Substitutions in a nanobody designed against the molybdopterin synthase sulfur carrier subunit

The target is a bacterial molybdopterin synthase sulfur carrier subunit: MITVKLFADLREAAGVKDLELQAQTVAEALAQLRARFGEKLEAHLPRAAVLVNGENVRFLKGEKTRLKPGDTLSLLPPVAGG

The starting nanobody, numbered sequentially along its chain, is: QVKLEESGGGSVQTGGSLRLTCAASGRTSLLLLMGWFRQAPGKEREFVSGINRSGSRTGYADSVKGRFTISRDNAKNTVDLQMNSLKPEDTAIYYCAADIVLGSDLSDKNFLYWGQGTQVTVSS

Backbone model:
């Protein structure tokens, strides 16, 4: 079980700031979030910064990054400059 | 896919009891939250009770606290609602619901999966 934290417009789109879900990879977590929150959240996910325990997954294995029980997945609006 | 099937509905006199069962089938390993909602004629669907996967967290609407008890059996993938001291105002279609996320609010109406509902009628 992992914790998901949603910030700014992602929080507004999903209607929650924190939740738990079951996923073994970042890709699985994103797929479940798309399934659960639908079109409103989906529009924001392609541009979101995705962090695992505070580290942006672009510096890990991207969506193939593994998740362990107790990990935190944070979804933030895109950073300035990309 | 997840399929939810309710059973145990029916007619009972005021003060009576009923036990509803929701059986989940399919990809049930992702379900973190299950619960019950009800809809009386002419009213909005309302939260009745919810329970997380371990059973360590339960929630109840104020109108049913002390009379209804939610429980689950993970081996059977079922969630039960024991309804005691039933009143005419408990008359409704009762829906099982399940979700793949668990938030702080067990009464969120936006559950991902829903059953078709079972009628509960409480006569005077």

Every statement about binding rests on predicted structures, and nothing was measured.

The first design combines D99E and N110D in the nanobody's CDR3. D99 lies against target R36 in a salt bridge, and N110 has a backbone hydrogen bond to the same arginine. Predicted affinity is much lower, and no reliable complex emerges. A longer acid at 99 may misalign the salt bridge, although the two effects cannot be separated here.

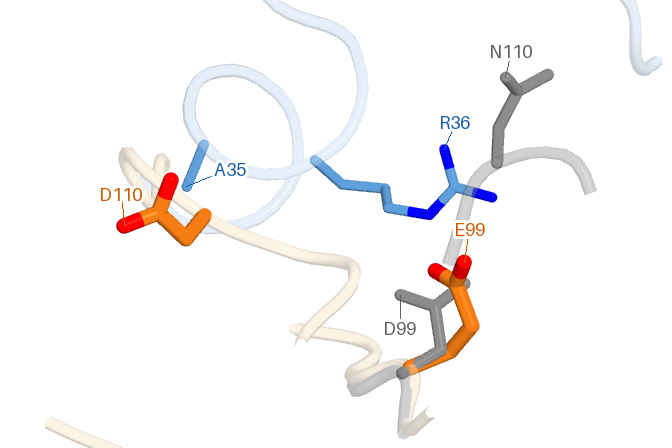
D99E and N110D are overlaid on the parent pose near target A35 and R36, with old side chains gray, new ones orange and target residues blue. These views use one predicted model apiece and draw its polar contacts as dashes; the text counts only contacts that most of the models share.

G103L and F111P, also in CDR3, replace a glycine that grazes target D18 and L19 and a phenylalanine that grazes target R36. The pair comes out ahead in the prediction, and this design becomes the parent sequence. L103 rests against target V16 and L19, while P111 stays marginal to R36. Added hydrophobic burial, a loop stiffened by proline, or both could account for the gain.

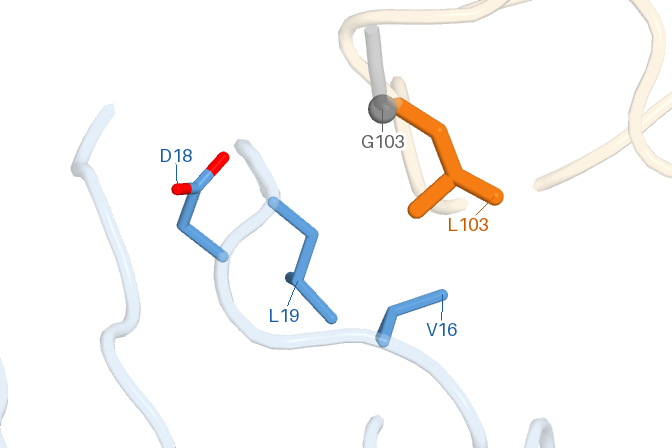
G103L is shown with target V16, D18 and L19.

In CDR2, R57Q changes an arginine that only brushes target E20. The substitution is computed to be unfavorable. Glutamine makes no persistent contact, and the lost positive charge may have offered a useful attraction to the glutamate.

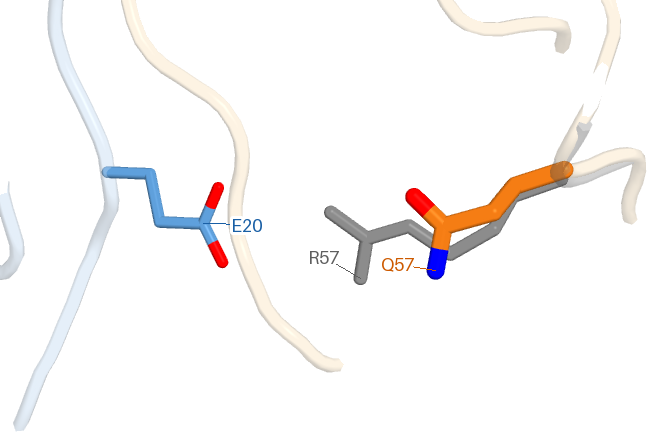
R57Q is shown with target E20.

V101L enlarges a CDR3 side chain nestled among target L19, L21 and R36. This design falls far behind in the prediction and has no dependable binding pose. Both residues are hydrophobic, so the likely problem is shape: the site seems to accommodate a compact, beta-branched valine but not the longer leucine.

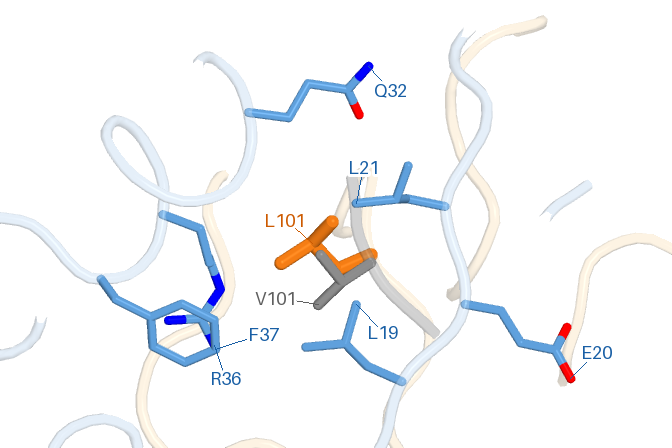
V101L is shown among target L19, E20, L21, Q32, R36 and F37.

The next design pairs N110D with L112I. Both original residues meet target R36, N110 through its backbone hydrogen bond and L112 through packing. Predicted affinity is lower than for the parent sequence. Both interactions persist, so the contacts neither explain the decline nor assign it to one substitution.

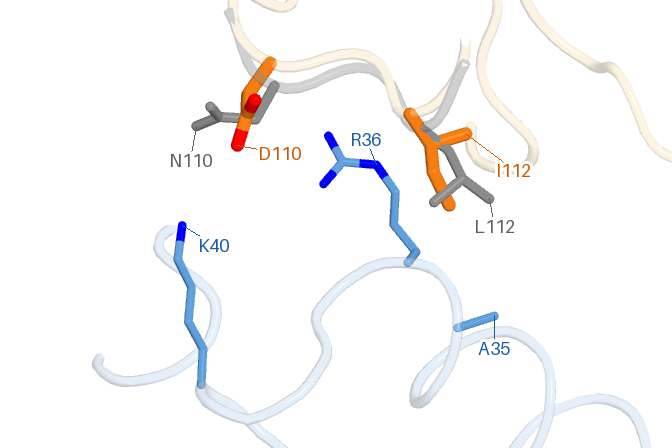
L112I and N110D are shown near target A35, R36 and K40.

D99T puts a neutral, branched residue in place of the aspartate that pairs with target R36. It is computed to be strongly unfavorable, and the nanobody cannot be placed with confidence. Threonine cannot form the salt bridge, which suggests that this charge pair anchors the loop.

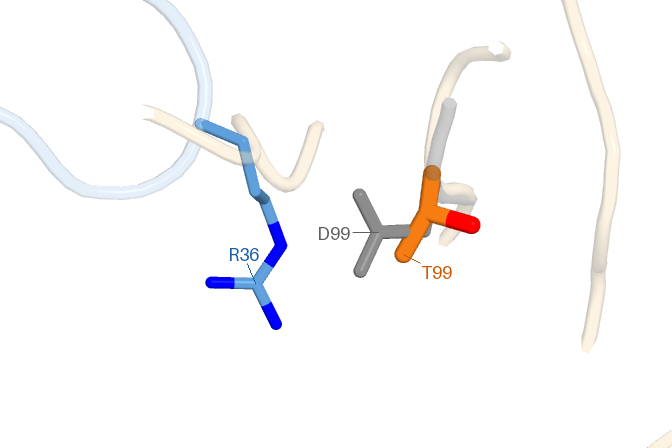
D99T is overlaid on the parent pose beside target R36.

P111K replaces the recently introduced proline, which has only a glancing contact with target R36. Predicted affinity is far lower, with no well-defined complex. Lysine may loosen the loop, and it also brings positive charge near the target arginine.

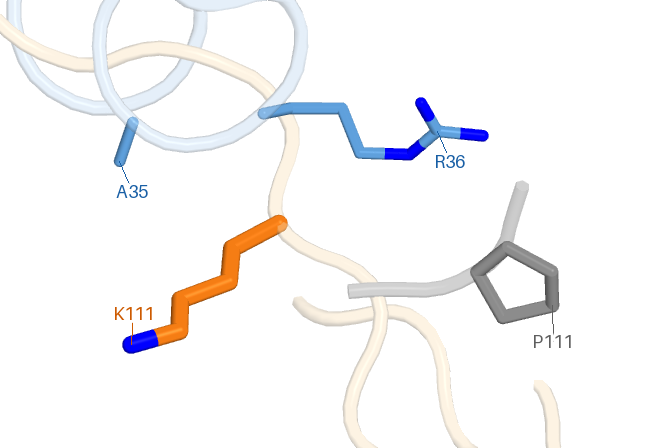
P111K is overlaid on the parent pose near target A35 and R36.

D108Y exchanges the other CDR3 aspartate that forms a salt bridge with target R36 for an aromatic residue. The design comes out behind in the prediction. Tyrosine lies against the arginine, but this packing apparently does not repay the loss of the charge pair.

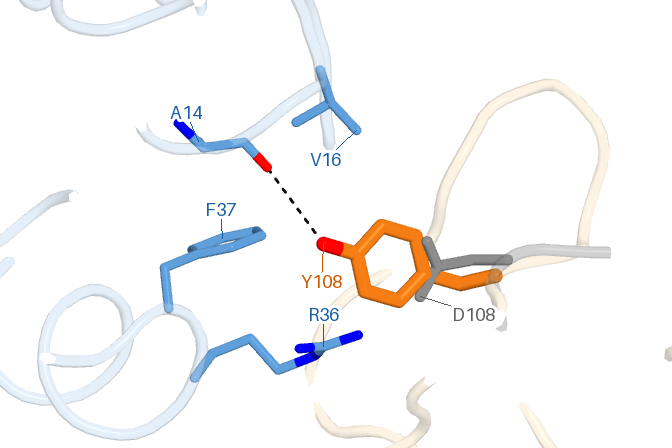
D108Y is shown with target A14, V16, R36 and F37.

S104K alters a CDR3 serine that has no consistent contact with the target. Predicted affinity is higher, and K104 joins L103 and P111 in the parent sequence. The lysine makes no stable contact either. Longer-range attraction to nearby target D18 is plausible, but the contacts do not establish a cause.

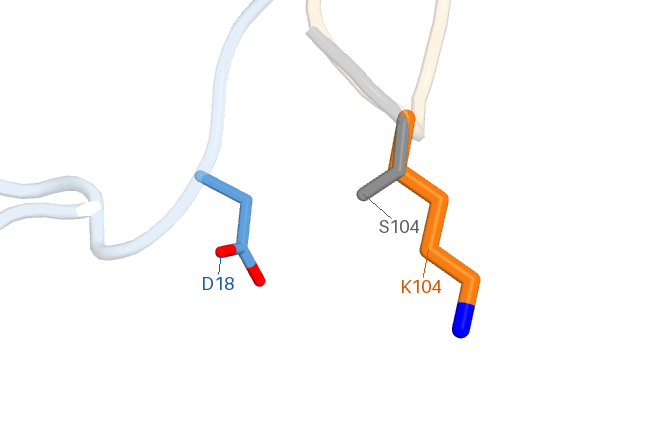
S104K is shown with target D18.

I100V removes one carbon from a CDR3 residue that sits against target Q32 and R36. The computed effect is strongly unfavorable. Valine only skims target E20, L21, Q22 and Q32 and no longer packs against R36. The full isoleucine side chain may be needed to seat the loop on the target helix.

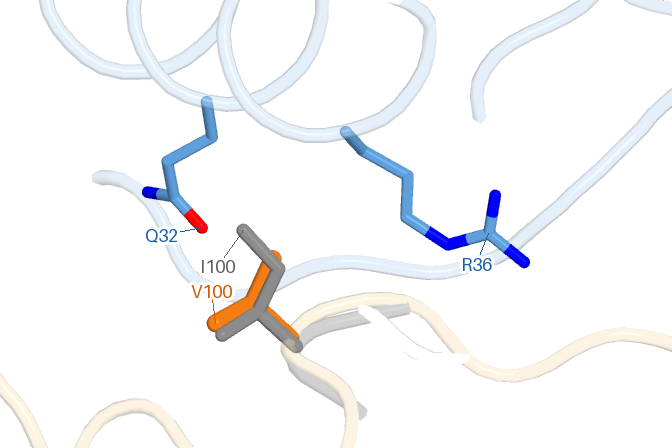
I100V is shown with target Q32 and R36.

N110E places an acid at the position that has a backbone hydrogen bond to target R36. The design ranks behind the parent sequence in the prediction. The hydrogen bond survives and nanobody R57 gains a salt bridge with target E20, but nanobody D108 loses its bridge to R36. A rearrangement around the target arginine probably costs more than the new pairing returns.

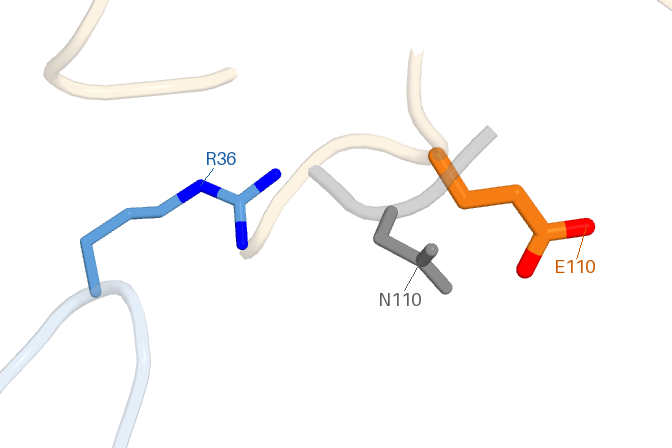
N110E is shown with target R36.

I100L and P111V together change the isoleucine lying against target Q32 and R36 and the proline at the edge of R36. Predicted affinity is much lower, and the binding pose is uncertain. Altered branching at 100, a less constrained backbone at 111, or both may be responsible.

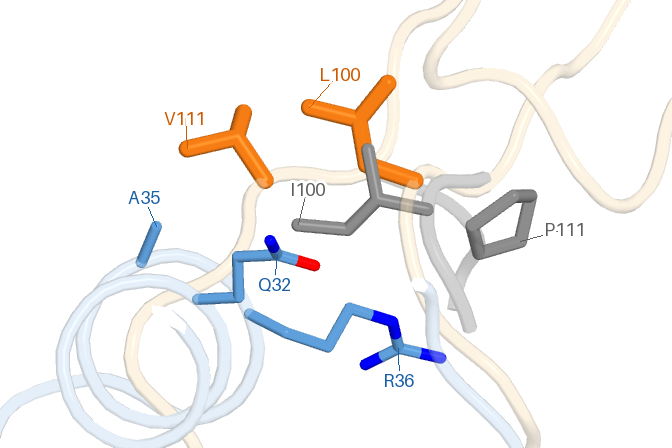
I100L and P111V are overlaid on the parent pose near target Q32, A35 and R36.

In CDR1, L33Y replaces a leucine that makes no lasting target contact. The substitution is computed to be favorable and is carried into the parent sequence. Tyrosine also stays out of regular contact, so the interface offers no direct explanation. It may instead support the binding loops from within the nanobody.

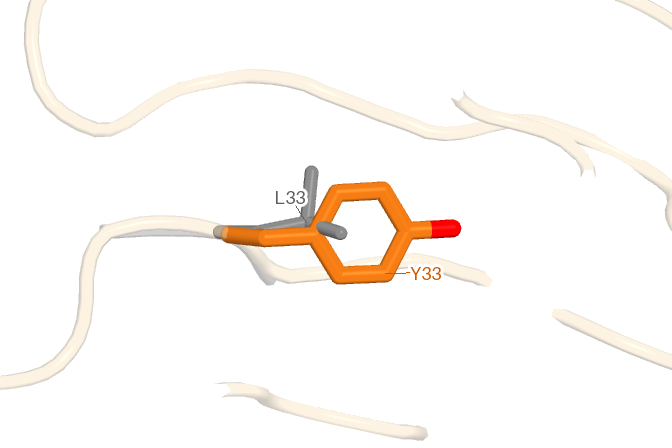
L33Y is shown, with no target residue near enough to draw.

N110W introduces a bulky aromatic side chain where asparagine has its backbone hydrogen bond to target R36. Predicted affinity is lower. As with glutamate, the hydrogen bond remains while nanobody D108 loses its salt bridge to R36. That such different residues share this effect suggests that asparagine helps maintain the local loop geometry.

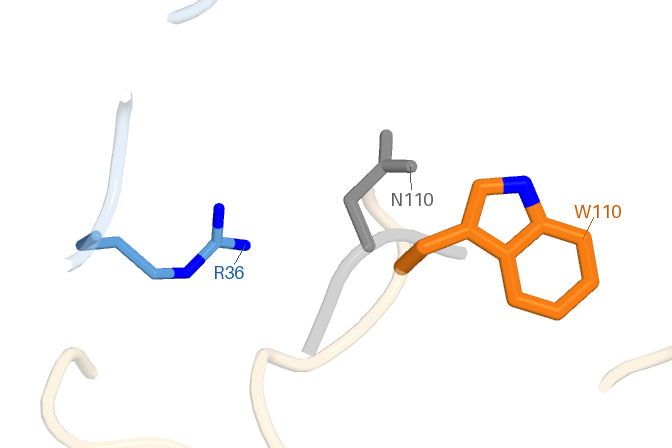
N110W is shown with target R36.

R53K and P111H replace a CDR2 arginine that hydrogen bonds to target Q22 and the proline that brushes target R36. The design comes out far behind in the prediction, without a trustworthy pose. Lysine may not reproduce the hydrogen bond, and histidine may relax the loop, but neither effect is isolated.

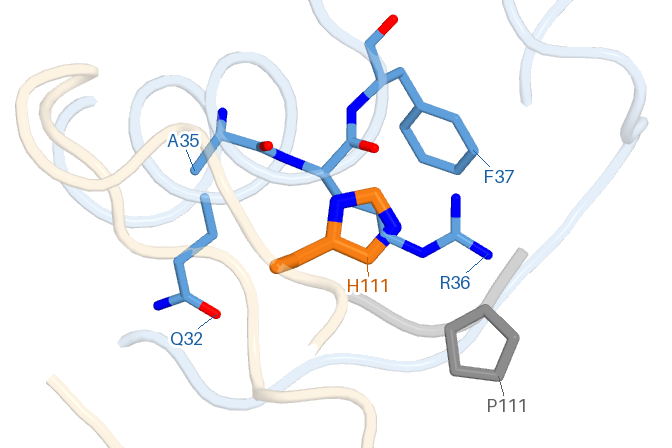
P111H is overlaid on the parent pose near target Q32, A35, R36 and F37.

D99R reverses the charge of the aspartate that packs and pairs with target R36. It is computed to be highly unfavorable, and no convincing complex is obtained. Repulsion between the arginines is likely, though the threonine result suggests that losing the aspartate is already enough.

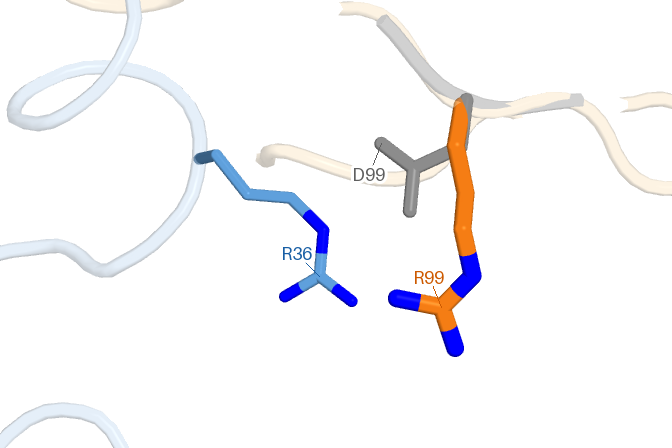
D99R is overlaid on the parent pose beside target R36.

The best design overall carries L33Y, G103L, S104K and F111P. Its interface is modelled with confidence, and its predicted affinity is much higher than that of the starting nanobody. Its sequence is: QVKLEESGGGSVQTGGSLRLTCAASGRTSLLLYMGWFRQAPGKEREFVSGINRSGSRTGYADSVKGRFTISRDNAKNTVDLQMNSLKPEDTAIYYCAADIVLLKDLSDKNPLYWGQGTQVTVSS

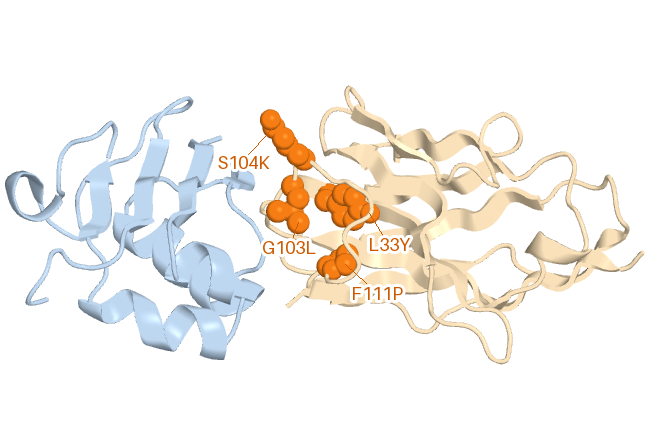
The whole final complex is shown with the target pale blue, the nanobody pale orange and the side chains that differ from the start as orange spheres.

Against this target, the predictions favor a binder whose CDR3 surrounds the helical residue R36. Nanobody D99 and D108 supply salt bridges to it, I100, V101 and L112 supply aliphatic packing, and N110 adds a backbone hydrogen bond. Along the neighboring target strand, nanobody V101 covers L19 and L21, and L102 pairs backbone to backbone with E20. Leucine at 103 extends the hydrophobic contact to target V16 and is favored in combination with proline at 111. Outside CDR3, nanobody L32 meets target M1 and L21, while nanobody L30 and R53 engage target Q22. The predictions also prefer tyrosine at 33 and positive residues at 57 and 104, despite little or no direct contact.

The changes to avoid are removing either aspartate's charge, lengthening V101, shortening I100, and putting an acidic or bulky residue at 110. Every design that replaces P111 also falls far behind in the prediction, although only lysine is tested alone. At nanobody positions 99 to 101, the predictions appear to favor exact side-chain shape, since even chemically conservative substitutions fare poorly there.